# Mutating a nanobody against a bacterial cupin domain-containing protein

The target is a bacterial cupin domain-containing protein: MFVMNEEGKKFDLKEGIHSTIKGFGGGLMAVENKFEEGAVAPDHKHVHEQIAYIVSGEFEFSLNGEKRLLKAGDSLYAASQEEHGCVCIKAGTVLDVFSPQREDFLQR

The starting nanobody, numbered sequentially rather than by an antibody scheme, is: QVQLQESGGGLVQSGGSLRLSCAASRNISSFVFMGWYRQAPGNQRELVASITDGGIIRYVDSVKGRFTISRDIAENTVYLQMNSLNPEDTAVYYCKGTLVGGGDAFSYWGKGTQVTVSS

Every structure and outcome here comes from prediction, and none from measurement.

Round 1. Predicted affinity for the target falls sharply after T98->P, with the starting design as reference. T98, in CDR3, rests against the target's V40, and with proline there the model finds no reliable way to place the nanobody. Proline removes a backbone NH and restricts the chain, so it may distort the base of the loop. The starting design remains the current lead.

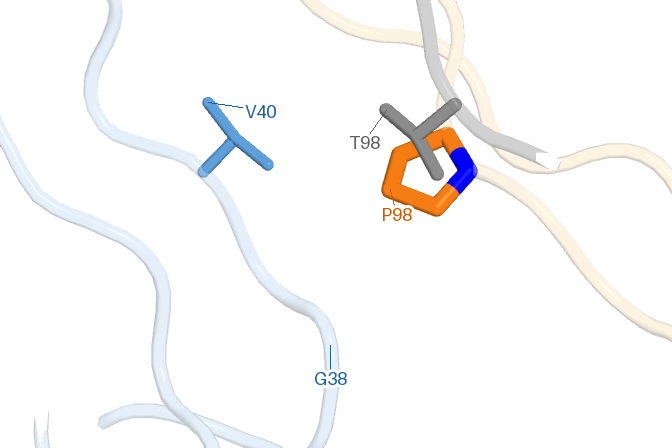
T98->P is shown with target G38 and V40, the old side chain in gray, the new one in orange and target residues in blue. In every panel, a dashed line is a polar contact in that particular model; the text follows the consensus of the predictions, so the two can differ.

Round 2. The model says F106->Y leaves the interface about as strong as before. Neither ring at this CDR3 position keeps a steady contact with the target, so the added hydroxyl appears to have little to work with. The mutation is not kept.

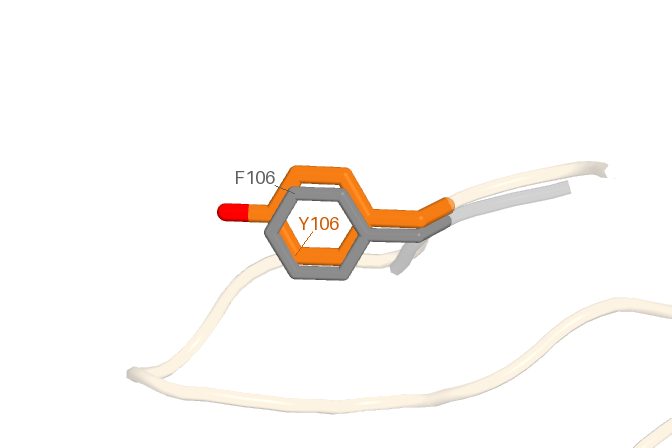
F106->Y is shown with no target residue near enough to draw.

Round 3. The nanobody carrying R58->Y matches the current lead in predicted binding. R58, in CDR2, forms a salt bridge with target E37, hydrogen bonds to the backbone of I89 and lies along I89 and K90. Tyrosine keeps only the packing. Binder G54 also loses its backbone hydrogen bond to target E60, and binder D53 comes close to that like charge. The contacts do not explain why all this costs so little. Arginine stays.

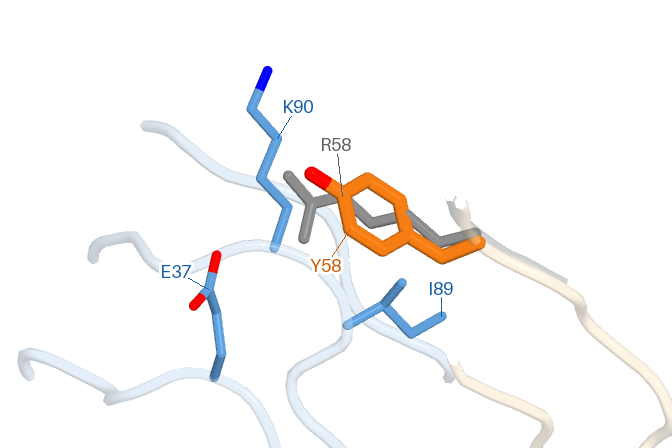
R58->Y is shown with target E37, I89 and K90.

Round 4. If A105->P and F106->Y are applied together in CDR3, predicted binding goes up. A105 touches only target V40, whereas proline reaches K14, V40 and P42. Y106 just grazes target E15, where phenylalanine had no steady partner. Since F106->Y alone changed little, I suspect the proline, whose ring could cover more nonpolar surface and stiffen the loop, but it is not tested alone. Both mutations enter the current lead.

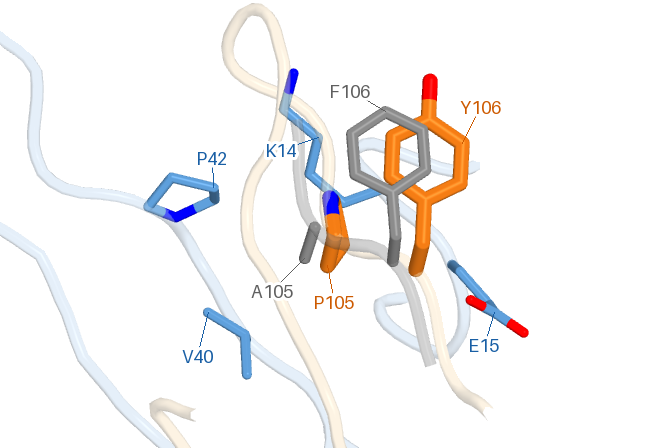
A105->P and F106->Y are shown with target K14, E15, V40 and P42.

Round 5. Relative to the current lead, V32->P with S50->R makes the nanobody a far poorer predicted binder. V32, in CDR1, sits against target V40, while S50, in CDR2, has no lasting contact. The double mutant yields no trustworthy complex. Proline could bend CDR1, or arginine could crowd a space that accommodates serine, and the two effects cannot be separated. Both are dropped.

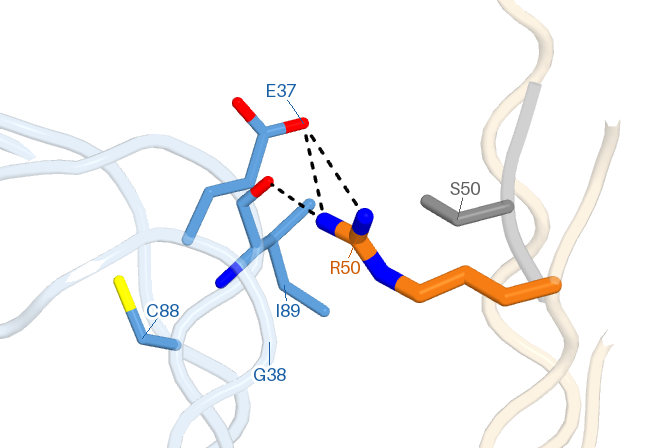
S50->R is shown with target E37, G38, C88 and I89.

Round 6. Computed affinity drops far below that of the current lead after F33->E and V100->L. F33, in CDR1, covers target G38 and V87, and V100, in CDR3, meets P42. The model cannot settle on a bound arrangement for the variant. Burying a carboxylate on that uncharged patch, close to target E37, would plausibly be costly, though the longer leucine may contribute too. Neither is kept.

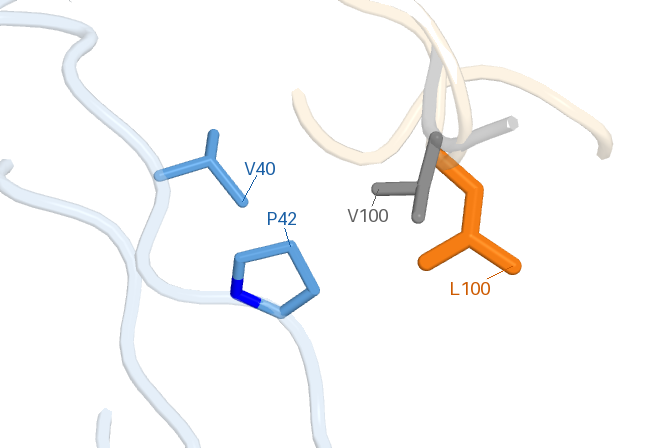
V100->L is shown with target V40 and P42, the variant overlaid on the earlier design's pose.

Round 7. According to the model, I56->P weakens the interface. I56, in CDR2, spans target E60, L69 and I89, but proline reaches only E60. Binder T52 also stops packing against E60, and binder R58 loses its hydrogen bond to the I89 backbone. A new hydrogen bond from binder S107 to target E15 does not make up the difference. The hydrophobic L69 and I89 probably need a side chain with more reach, and I56 is retained.

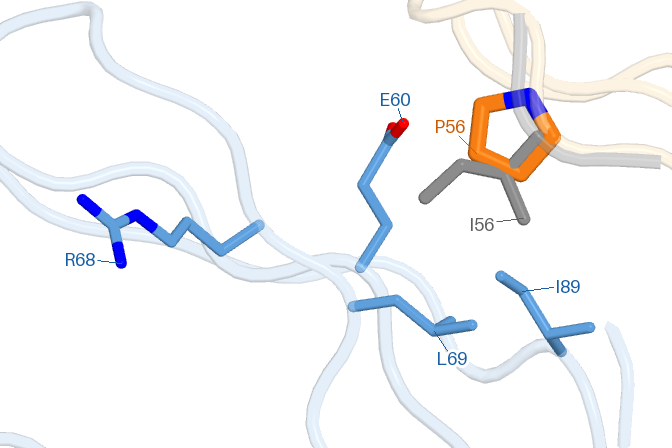
I56->P is shown with target E60, R68, L69 and I89.

Round 8. The variant bearing V32->L and T98->W is predicted to underperform the current lead by a wide margin. Both original residues, one in CDR1 and one in CDR3, lie beside target V40, and enlarging them leaves no dependable model of the complex. Overcrowding around V40 is a reasonable guess, although either mutation could be responsible. Both are discarded.

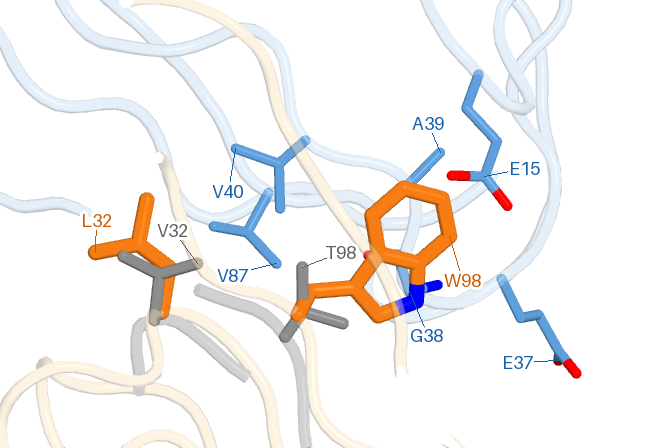
V32->L and T98->W are shown with target E15, E37, G38, A39, V40 and V87.

Round 9. If G103->L is introduced, binding is expected to stay flat. This CDR3 residue hydrogen bonds to target K14 through its backbone, which leucine can do as well as glycine. The new side chain picks up no contact of its own, and the current lead keeps G103.

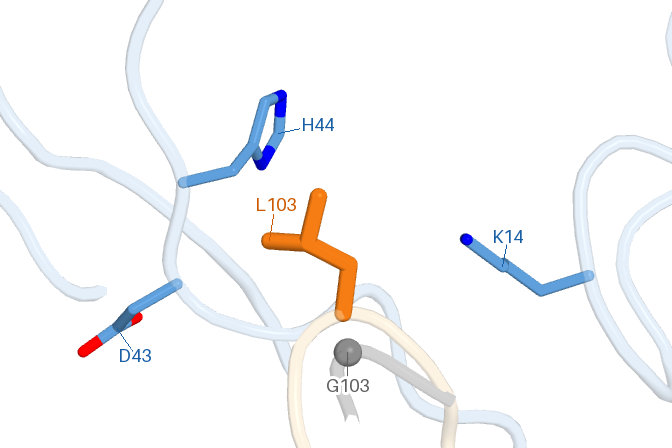
G103->L is shown with target K14, D43 and H44.

Round 10. Compared with the current lead, F33->Y gives a better predicted binder. The CDR1 ring still covers target G38 and V87, and now also makes a hydrogen bond to E37. Binder T52 gains contact with V87 as well. Tyrosine seems suited to this spot because it preserves the aromatic packing while offering a hydroxyl to the carboxylate at the edge of the patch. Y33 is carried forward.

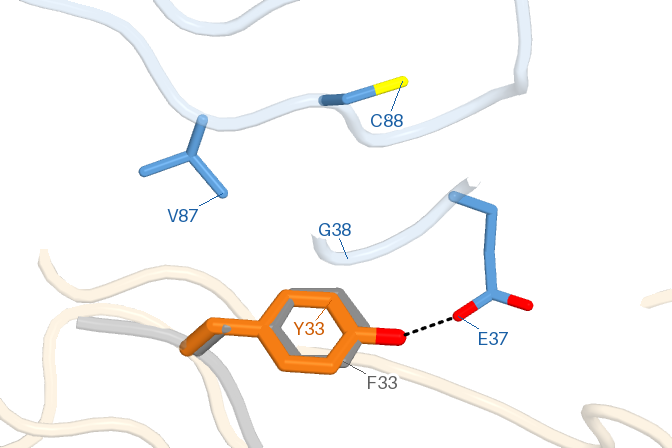
F33->Y is shown with target E37, G38, V87 and C88.

Round 11. Modelled affinity decreases from that of the current lead following R58->E and P105->Y. The binder's new E58 keeps the packing against target I89 and K90 and forms a salt bridge with K90, but it loses the hydrogen bond to the I89 backbone and sits near the target's own E58. Binder K64 approaches target K90, another pairing of like charges. In CDR3, Y105 keeps target V40 but trades K14 and P42 for A39 and E15, hydrogen bonding to the E15 backbone. Binder D104 loses its salt bridge with K14, and binder V32 replaces T52 against target V87. With both loops disturbed, neither mutation can be singled out, and neither is kept.

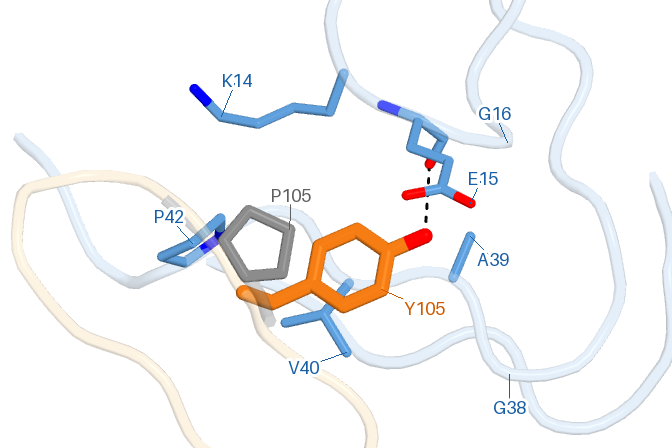
P105->Y is shown with target K14, E15, G16, G38, A39, V40 and P42.

Round 12. The model has R58->W greatly weakening the interface. Tryptophan still touches target I89, but gives up the hydrogen bond to its backbone and the contact with K90. The backbone bond from binder G54 to target E60 also goes, though that loss was tolerated in round 3. The broad, rigid indole may be unable to lie along K90 as arginine does. The current lead is unchanged.

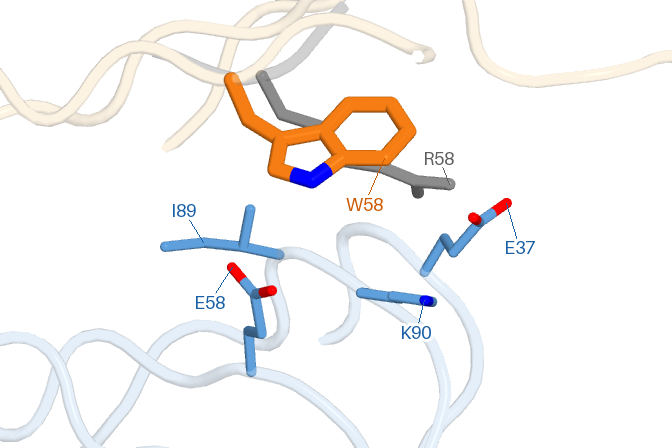
R58->W is shown with target E37, E58, I89 and K90.

Round 13. With D53->Q, the nanobody outperforms the current lead in predicted binding. This CDR2 position exchanges a salt bridge with target K67 for a hydrogen bond to the same lysine, and binder T52 loses contact with target V87. Those contacts alone do not account for a gain. One possibility is that a neutral amide holds K67 without bringing negative charge near target E60. Q53 joins the current lead.

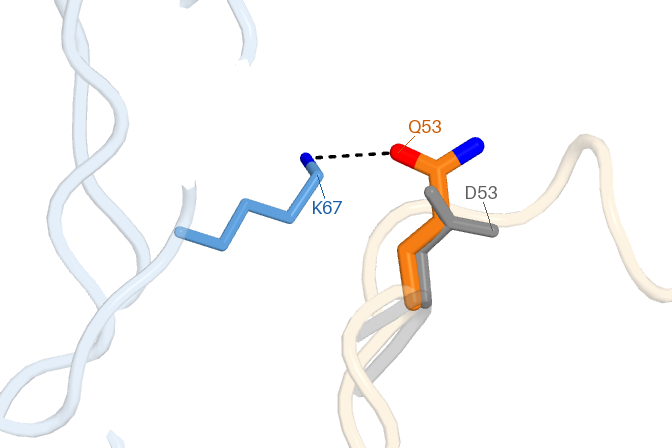
D53->Q is shown with target K67.

Round 14. If I56->E and R58->L are made together in CDR2, predicted binding goes down steeply. E56 still contacts target E60, L69 and I89, but that places a negative charge against another acid and two hydrophobic side chains. L58 stays against I89 while losing K90 and the backbone hydrogen bond. Either change could be damaging, and both are dropped.

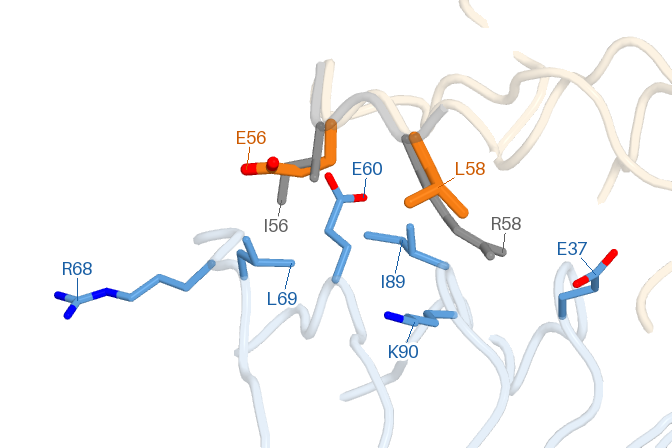
I56->E and R58->L are shown with target E37, E60, R68, L69, I89 and K90.

Round 15. Against the current lead, R58->Y makes a poorer predicted binder. Tyrosine again lies along target I89 and K90 without the backbone hydrogen bond, and this time the binder's framework Y37 loses a hydrogen bond to target E37. The same mutation was neutral in round 3, so its cost apparently depends on the surrounding interface, perhaps through that Y37 contact. R58 stays.

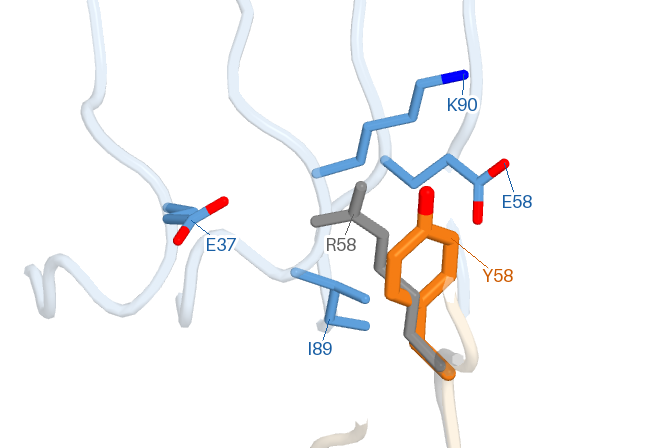
R58->Y is shown with target E37, E58, I89 and K90.

Round 16. Predicted affinity is maintained after T98->V. In the current lead T98 only brushes target V40, and valine, of nearly the same shape, makes fuller contact without a clear benefit. Taken with the proline and tryptophan variants, this suggests that a small, beta-branched residue suits the position and that the hydroxyl is dispensable. The mutation is not adopted.

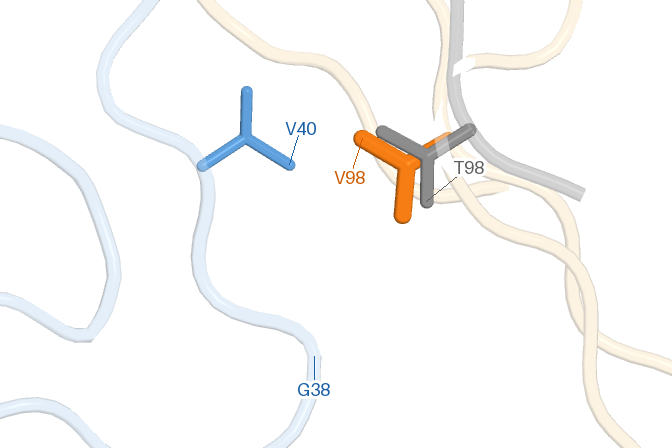
T98->V is shown with target G38 and V40.

Round 17. The model says D104->E leaves the strength of the interface essentially unchanged. Either acid at this CDR3 position forms a salt bridge with target K14, and the longer glutamate also leans against the lysine. The pairing seems to tolerate both lengths, and the current lead keeps D104.

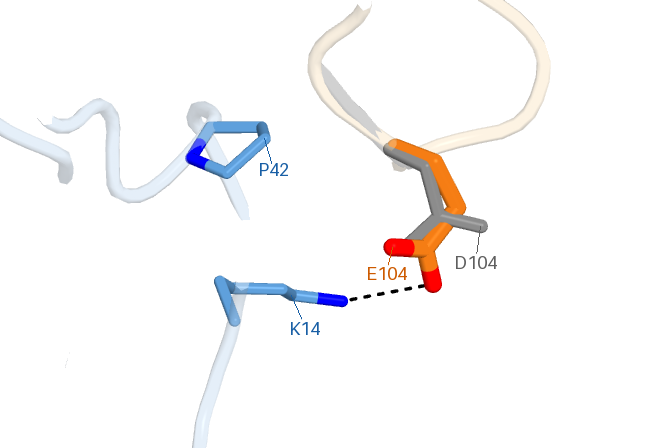
D104->E is shown with target K14 and P42.

The best design overall is the lead from round 13, carrying F33->Y, D53->Q, A105->P and F106->Y. It is predicted to bind far better than the starting nanobody, and its interface is modelled with confidence.

Its sequence is: QVQLQESGGGLVQSGGSLRLSCAASRNISSFVYMGWYRQAPGNQRELVASITQGGIIRYVDSVKGRFTISRDIAENTVYLQMNSLNPEDTAVYYCKGTLVGGGDPYSYWGKGTQVTVSS

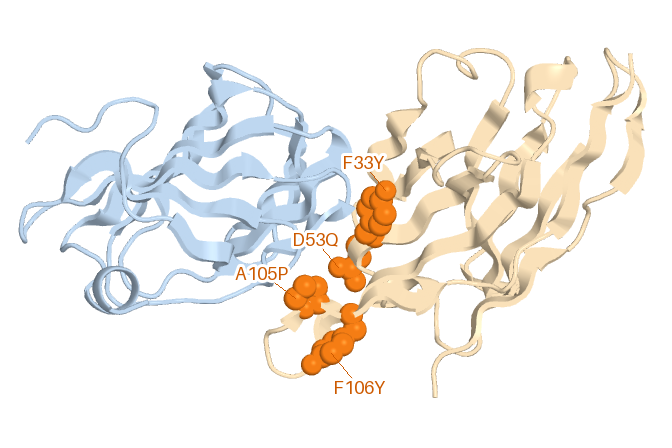
The whole final complex is shown with the target in pale blue, the binder in pale orange and the side chains that differ from the start as orange spheres.

The predictions favor a binder that covers this target's small nonpolar patches and supplies polar partners at their edges. In CDR1, that means tyrosine at 33, lying over target G38 and V87 and hydrogen bonding to E37, which the binder's framework Y37 and L47 also contact. In CDR2, T52 and the G54 backbone hold target E60, neutral glutamine at 53 is preferred to aspartate opposite target K67, and hydrophobic I56 covers target L69 and I89. No replacement tried improves on binder R58, which both follows target I89 and K90 and bonds to the I89 backbone.

Around target V40 and P42, the predictions favor compact binder residues: V32, threonine or valine at 98, V100, and proline at 105, which arrived together with Y106. Target K14 is met by the binder's backbone at 103 and by either acid at 104.

The predictions argue against proline at binder positions 56 and 98 and against aromatic rings at 58, especially tryptophan. Acids at 33, 56 or 58, leucine at 58 or 100, proline at 32, and extra bulk at 32, 50, 98 or 105 also look risky, although that evidence comes only from paired mutations.